# Antibody Fv variants against a CRM domain-containing protein

The target is a CRM domain-containing protein: MSLTSKQRAFLNSQAHTLKPIIQIGKNGLNDQIKTSVRQALDARELIKVTLLQNTDENIHEVAEILEEEIGVDTVQKIGRILILFKQSSKKENRKISKKVKEI

The starting Fv has a heavy chain (HC) and a light chain (LC), each numbered sequentially: VH: QVQLVQSGAEVKKPGASVKVSCKAFGYSLTYGLIHWVRQAPGQGLEWVGWIGPKRGDTRYAQKFQGRVTMTRDTSISTAYMELSRLRSDDTAVYYCARRWKSGSDITWSWGQGTMVTVSS VL: DIQMTQSPSSVSASVGDRVTIACQASQYKYGSLNWYQQRPGKAPQLLIYKYSQLASGVPSRFSGSGSGTDFTLTINSLQPEDFATYYCQQSDNDGWTFGGGTKLEIK

Structure prediction before any mutation:
Amino acid sequence: MSLTSKQRAFLNSQAHTLKPIIQIGKNGLNDQIKTSVRQALDARELIKVTLLQNTDENIHEVAEILEEEIGVDTVQKIGRILILFKQSSKKENRKISKKVKEI
Amino acid sequence: QVQLVQSGAEVKKPGASVKVSCKAFGYSLTYGLIHWVRQAPGQGLEWVGWIGPKRGDTRYAQKFQGRVTMTRDTSISTAYMELSRLRSDDTAVYYCARRWKSGSDITWSWGQGTMVTVSS
Amino acid sequence: DIQMTQSPSSVSASVGDRVTIACQASQYKYGSLNWYQQRPGKAPQLLIYKYSQLASGVPSRFSGSGSGTDFTLTINSLQPEDFATYYCQQSDNDGWTFGGGTKLEIK
């Protein structure tokens, strides 16, 4: 996790208009949710994940598991929302990560 | 400063069980995974599993499924690893480890290790 | 189920040398890759996380690189304190997998 303050600010500005596309509910951070996160980041590089009120998950543990198991960067934690970044494995999808590198 | 302090060395007979403790100092063990790793004498590192203290969720390496149980007591900031039906090839130093993030910096706190010797 | 093949298993080198240690995953890796240093009788210590990021307090003579299934730890200008065993480690949905280790010995 070596995002600089400038890179983090850029990612937050890009995330501002995004809608959460993955929700963690009563079934918690299961393998299906982890797969969805990996696939969404590979397509989009920057996503929001929401912990619904009916989950017992802790946002800090969720971030830690995703950072370790999927290699994401946690850009920010705001209430029940995780903002996550990861460079895509597909060169054609590397729009945000290319801009992050220039900063 | 984050510290993990483990219980002392143990000598066990084959077929017995051992329970190793790992107490956290300098922070509250309310979240953050505790991993367990072992190392047989002269051998490499081998992951045993992790426990998440908030929910008590666990993930165990396939090799240890059915023989290992990880628990925690958050009121005393302590994690436990219990290994049953011990055999001589379970002789190893058992470590606990926790990831710590401060700003952008990542560190790992490791316990000092607990030697478990299984011999007839 | 991912296996991590680490090479060489041992290497002899002199102070001031450059050493490269390789680690290969049996299939494409989606999670994190780390490198650890372990001195005799001590717990492992993190050197590199997320492929190439230096852990806090680690000298800049250490570097990590690689992608896909092939990863490298490089130590430039070896110091006496660098003679230790080095392990790569991957993380995925199934947990951690360590490489077999590389013992770096003084020549």

All structures and binding effects described here are computed predictions that await experimental testing.

## 1. LC G31F

Variant LC G31F is predicted to be affinity-lowering, so the starting design remains the template, the best design so far. LC Gly31, in CDR-L1, lies lightly against target Glu68, Glu69, Ile70 and Gly71. With phenylalanine, the complex cannot be modelled reliably. One plausible reading is that this close approach leaves no room for an aromatic ring.

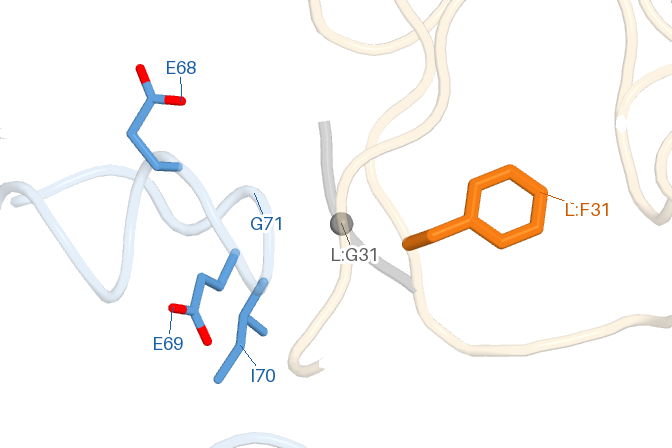
LC G31F beside target Glu68 to Gly71, with the old residue in gray, the new in orange and the target's residues in blue. Dashes in these pictures mark polar contacts in a single prediction; the discussion ignores those that don't recur across predictions.

## 2. HC S104D + LC D92T + LC G95S

HC S104D + LC D92T + LC G95S weakens predicted binding, and the template stands. Beforehand, HC Ser104 grazes target Leu3, LC Asp92 grazes target Glu69, and LC Gly95 has no persistent contact. The variant's placement is uncertain, and these marginal contacts do not reveal which change is responsible.

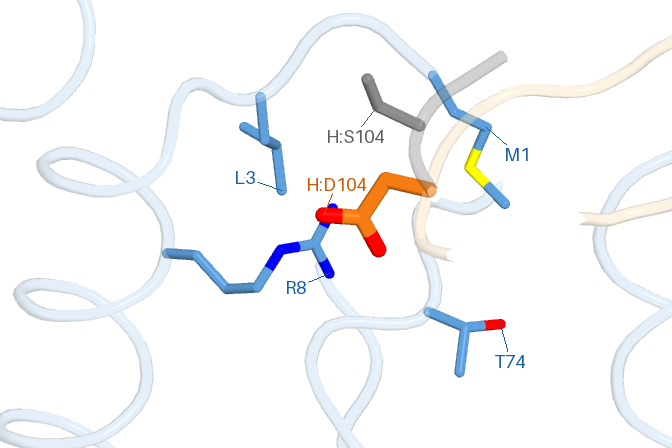
HC S104D, superposed on the template's pose, near target Met1, Leu3, Arg8 and Thr74.

## 3. HC P53M

HC P53M is predicted to render the binder far more potent at binding the target, and the variant becomes the template. In CDR-H2, HC Pro53 only brushes target Glu61, whereas the methionine hydrogen-bonds to it through the backbone. Proline lacks an amide hydrogen, so the benefit probably comes from supplying a donor. HC Arg55 also gains a salt bridge to target Asp56, although HC Asp57 now lies near the similarly charged target Glu61.

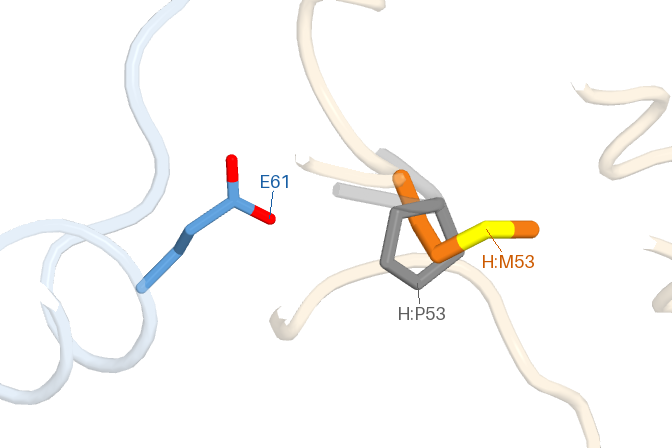
HC P53M beside target Glu61.

## 4. HC R55S

Variant HC R55S is computed to be strongly affinity-lowering and is set aside. HC Arg55 rests against target Asp56 and Glu57 and forms salt bridges with them. The serine makes no lasting contact, and the binder shifts. In this template, where HC Asp57 also faces the acidic surface, the arginine may be needed to offset repulsion.

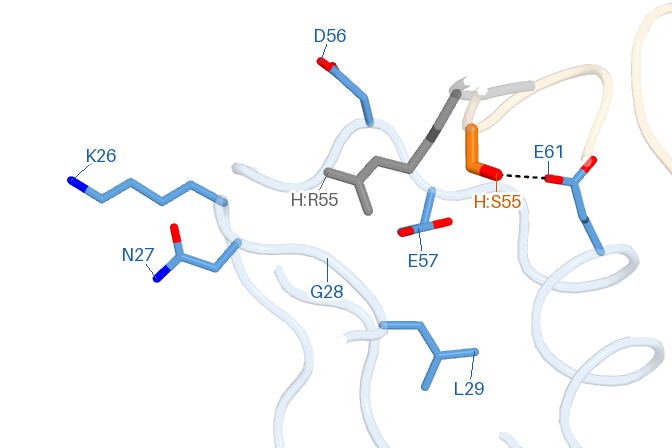
HC R55S with target residues including Asp56, Glu57 and Glu61.

## 5. HC G32V + HC L33I + HC R99D

HC G32V + HC L33I + HC R99D greatly weakens modelled binding, leaving the template in place. In CDR-H1, the backbones of HC Gly32 and Leu33 bond to target Glu61 and Glu64 respectively, while HC Arg99 in CDR-H3 pairs with target Glu67. No dependable pose emerges for the variant. Charge reversal beside glutamates and crowding by β-branched side chains are both plausible causes, but they cannot be separated.

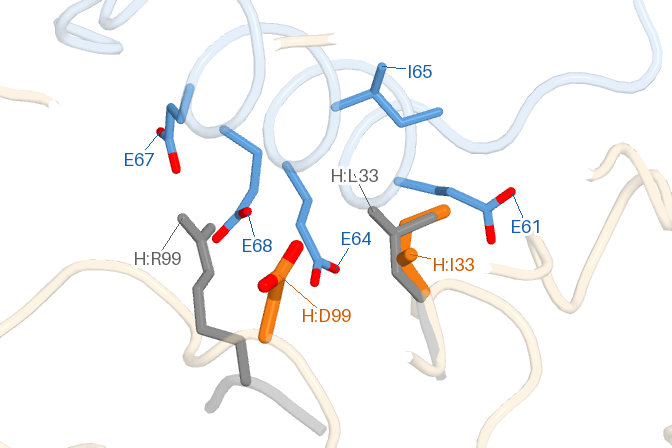
HC L33I + HC R99D, superposed on the template's pose, with target Glu61, Glu64, Ile65, Glu67 and Glu68.

## 6. LC S91H

LC S91H is expected to render the binder far less potent at binding the target and is not retained. LC Ser91, in CDR-L3, makes slight contact with target Glu68. The variant docks differently, leaving the histidine at the edge of target Asp56. This suggests that the original arrangement cannot accommodate the larger side chain.

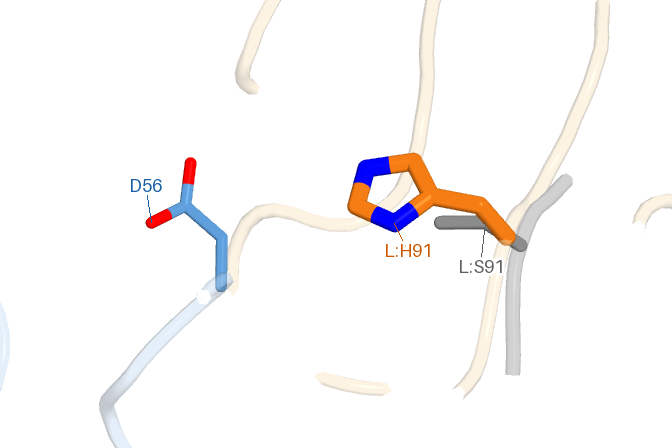
LC S91H near target Asp56, with the template superposed on the variant's pose.

## 7. HC G32N

Variant HC G32N is predicted to be strongly affinity-lowering, and the template is kept. The backbone hydrogen bond from HC Gly32 to target Glu61 disappears, and the asparagine only skims target Glu61 and Glu64. HC Arg55 also loses its salt bridge to target Asp56. Having no side chain probably lets glycine bring the loop close enough to bond.

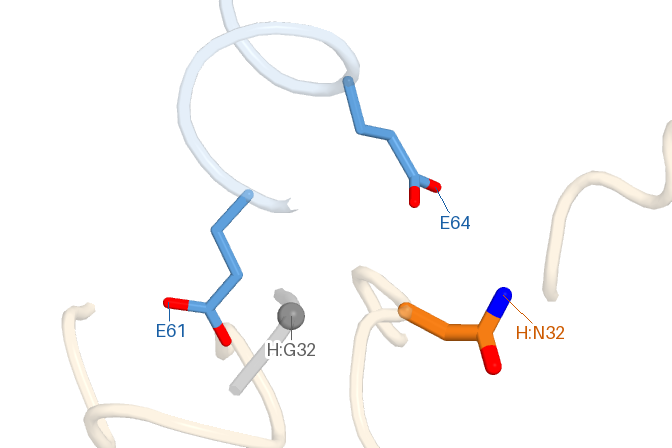
HC G32N beside target Glu61 and Glu64.

## 8. HC Y31H + HC L33M + HC R55N

HC Y31H + HC L33M + HC R55N sharply weakens computed binding and is discarded. The binder slides, taking HC residue 31 from target Asn58, His60 and Glu61 over to target Glu68. HC Met33 still lies against target Glu64 but lacks the leucine's backbone bond, and HC Asn55 loses the salt bridges to target Asp56 and Glu57. That loss echoes round 4, although the other changes may contribute.

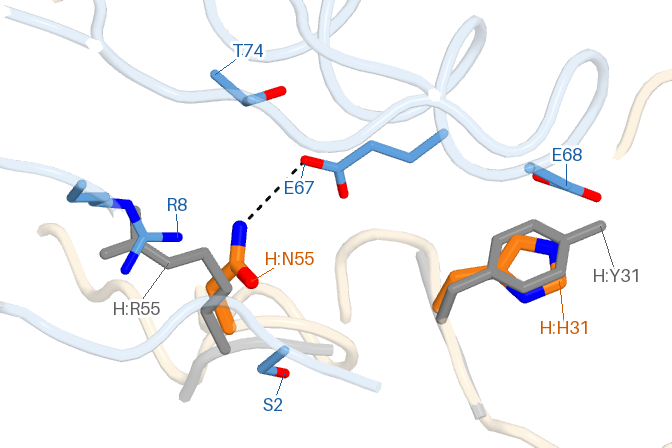
HC Y31H + HC R55N with target Ser2, Arg8, Glu67, Glu68 and Thr74, the template superposed on the variant's pose.

## 9. LC Q53H

LC Q53H is predicted to render the binder neither more nor less potent at binding the target, so the template stays. LC Gln53, in CDR-L2, lies against target Met1 and Ser2 and hydrogen-bonds to the latter. Histidine keeps only a faint contact with target Ser2, which suggests that these bonds to the N-terminus contribute little.

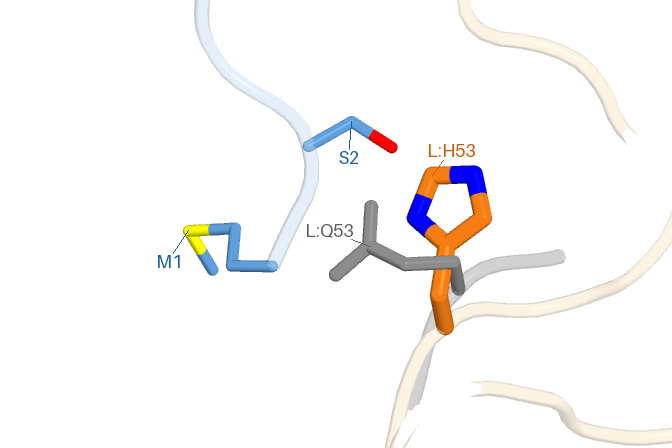
LC Q53H beside target Met1 and Ser2.

## 10. LC D92K

Variant LC D92K is modelled as strongly affinity-lowering and is not adopted. LC Asp92 sits at the fringe of target Glu68 and Glu69, where a positive charge might seem attractive. Yet the lysine finds no stable partner, and the binder takes up another orientation. The local contacts do not explain so large an effect.

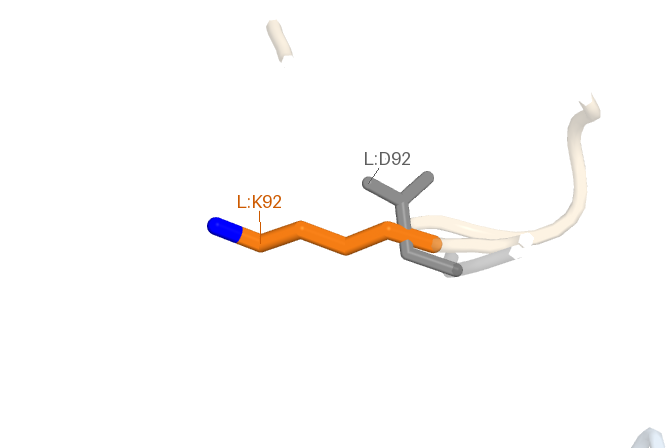
LC D92K, with the template superposed on the variant's pose and no target residue near enough to draw.

## 11. HC G52A + HC R55S + HC D57F

HC G52A + HC R55S + HC D57F strengthens predicted binding and joins HC P53M in a new template. HC Ala52 fits against target Glu61, which the glycine scarcely reaches. HC Ser55 gives up the arginine's salt bridges but bonds to target Glu61 through both backbone and side chain. HC Phe57 covers target Asp56 and Glu57, replacing a carboxylate that faces target Glu61. Farther away, LC Gly31 gains a main-chain bond with target Glu69.

HC R55S alone is harmful in round 4, so context matters. Removing the negative charge at HC position 57 may make the arginine dispensable, but the gain belongs to the changes as a set.

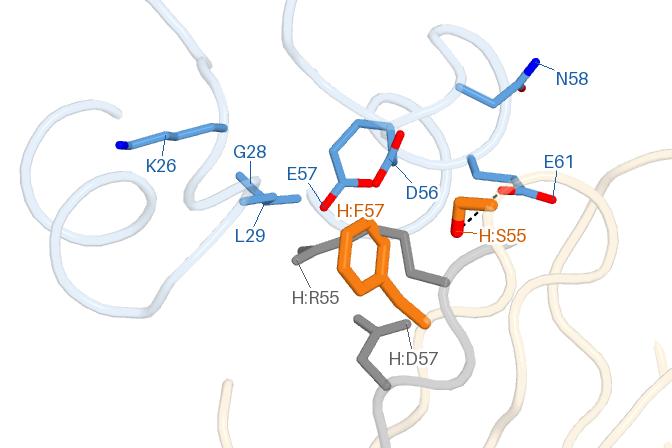
HC R55S + HC D57F with target residues including Asp56, Glu57, Asn58 and Glu61.

## 12. HC F57L

HC F57L is expected to render the binder less potent at binding the target, and the template keeps phenylalanine. The ring spans target Asp56 and Glu57, whereas leucine reaches only the latter. HC Leu33 also loses its packing against target Glu61. A broad, flat side chain appears to cover this target loop better.

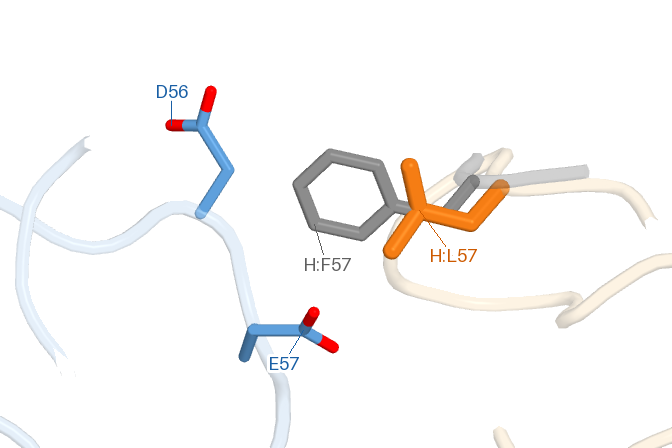
HC F57L beside target Asp56 and Glu57.

## 13. HC G32D + HC M53L + LC D92S

Variant HC G32D + HC M53L + LC D92S is computed to be strongly affinity-lowering and is set aside. HC residues 32 and 53 both lose their backbone bonds to target Glu61, and the new aspartate lies near the like charge of target Glu64. The binder shifts, while LC residue 92 remains peripheral. Round 7 makes loss of the glycine a likely contributor, though it is not isolated here.

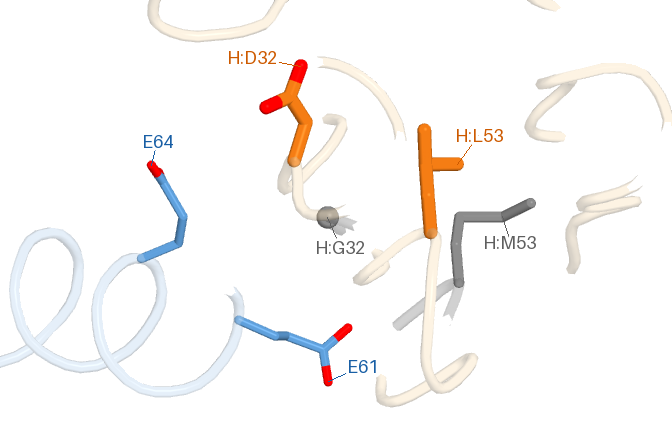
HC G32D + HC M53L beside target Glu61 and Glu64.

## 14. HC K54R

HC K54R leaves predicted binding essentially unchanged, and the template retains lysine. Either residue lies against target Asn58 and bonds through its backbone to target Glu61. These long, positively charged side chains therefore seem interchangeable here.

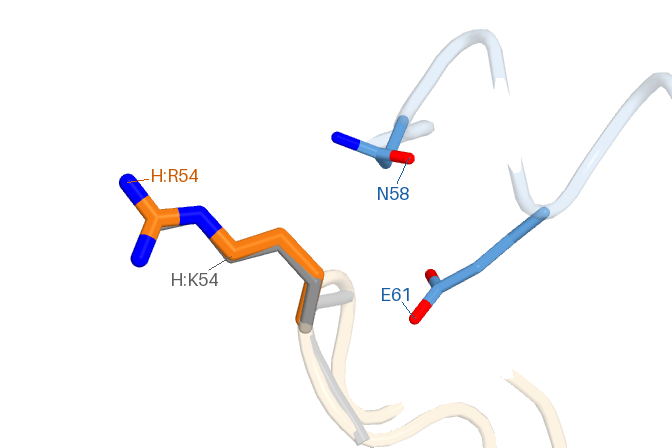
HC K54R beside target Asn58 and Glu61.

## 15. HC S104D + LC S32I + LC N93D

HC S104D + LC S32I + LC N93D is predicted to render the binder about as potent at binding as the template, which stands. HC residue 104, previously just touching target Ser2, gains a salt bridge to target Arg8. LC Ile32 replaces the serine's hydrogen bonds to target Glu68 with packing, and LC residue 93 stays marginal. HC Arg59 switches its salt bridge from target Asp31 to Glu69. Gains and losses may simply cancel.

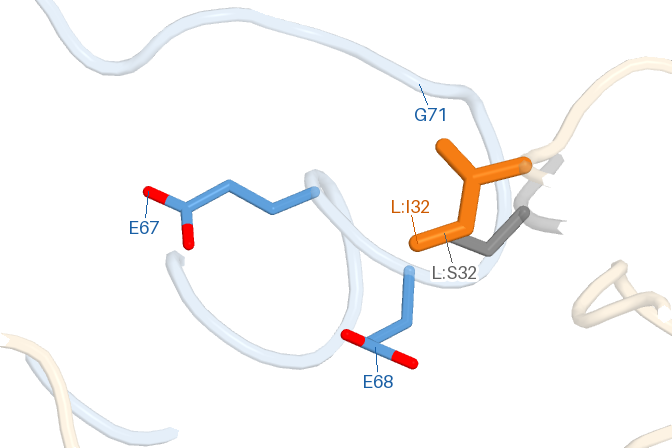
LC S32I beside target Glu67, Glu68 and Gly71.

## 16. HC K54N

Variant HC K54N is modelled as affinity-lowering and is not carried forward. Asparagine preserves the lysine's contacts with target Asn58 and Glu61 and adds a hydrogen bond to the backbone of target Asp56. However, HC Leu33 loses its backbone bond to target Glu64, and HC Phe57 no longer covers target Asp56. These losses, perhaps with the removal of positive charge near an acidic surface, appear to outweigh the new bond.

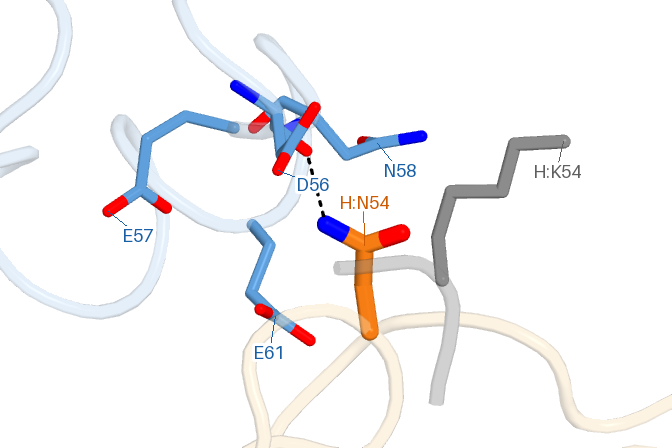
HC K54N with target Asp56, Glu57, Asn58 and Glu61.

## 17. HC Y31H + HC S104D + LC D92S

HC Y31H + HC S104D + LC D92S leaves computed binding about the same, and the template is kept. HC His31 rests on target His60 and Glu61 as the tyrosine does, and LC Ser92, like the aspartate, only grazes target Glu69. HC Asp104 again adds a salt bridge to target Arg8 without a net gain. The tolerance of histidine here suggests that it is not the main cause of the loss in round 8.

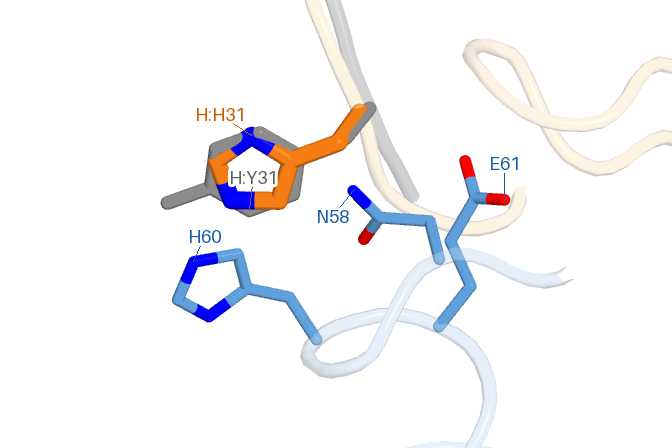
HC Y31H beside target Asn58, His60 and Glu61.

## 18. HC G32S + HC S55I + LC S32G

HC G32S + HC S55I + LC S32G is expected to render the binder far less potent at binding the target and is discarded. HC Ser32 loses the glycine's backbone bond to target Glu61, and HC Ile55 exchanges its predecessor's bonds to that glutamate for packing against target Asn58. LC Gly32 no longer bonds to target Glu68. Hydrogen bonding is lost at every changed position, so no single change can be blamed.

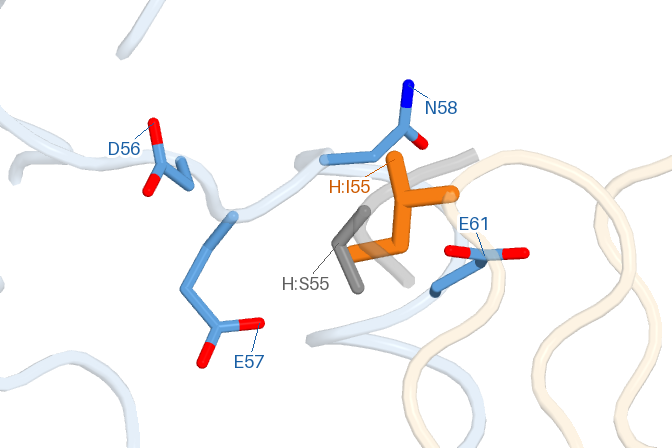
HC S55I with target Asp56, Glu57, Asn58 and Glu61.

## The best design and what the target favors

The best design is the template from round 11, which carries HC G52A + HC P53M + HC R55S + HC D57F. Its interface is modelled with confidence, and it is predicted to bind far better than the starting design.

Its sequence is: VH: QVQLVQSGAEVKKPGASVKVSCKAFGYSLTYGLIHWVRQAPGQGLEWVGWIAMKSGFTRYAQKFQGRVTMTRDTSISTAYMELSRLRSDDTAVYYCARRWKSGSDITWSWGQGTMVTVSS VL: DIQMTQSPSSVSASVGDRVTIACQASQYKYGSLNWYQQRPGKAPQLLIYKYSQLASGVPSRFSGSGSGTDFTLTINSLQPEDFATYYCQQSDNDGWTFGGGTKLEIK

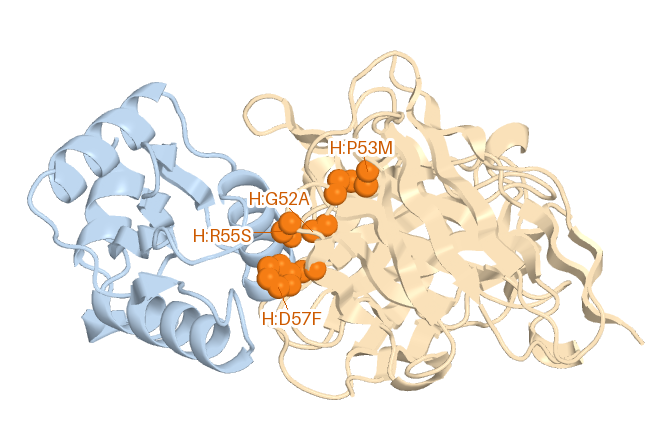
The final complex, with the target in pale blue, the binder in pale orange and side chains that differ from the start as orange spheres.

The predictions favor a binder that brings hydrogen-bond donors close to the target's acidic helix, especially Glu61. That glutamate is held by the backbones of HC Gly32, Met53, Lys54 and Ser55, and by the serine's hydroxyl. This arrangement prefers glycine at HC position 32, methionine over proline at HC 53, and lysine or arginine at HC 54. HC Ala52, Ser55 and Phe57 are favored together, with the ring covering target Asp56 and Glu57. Without those neighbors, HC position 55 does far better with arginine than with serine.

Farther along the helix, the modelled interface uses hydrophobic HC Leu33 and Trp50 against target Ile65, and basic HC Arg99 and Lys101 against target Glu67. LC Lys50 pairs with target Asp73, although its importance is untested. Small residues are favored at LC positions 31 and 91, beside target Glu68 and Glu69. HC positions 31 and 104 and LC position 53 appear more permissive.

The predictions argue against replacing HC Gly32, placing rings at LC positions 31 or 91, or introducing lysine at LC position 92. Although the site is acidic, added positive charge is no guarantee of improvement, and a new hydrogen bond or salt bridge has to be weighed against the contacts it disturbs.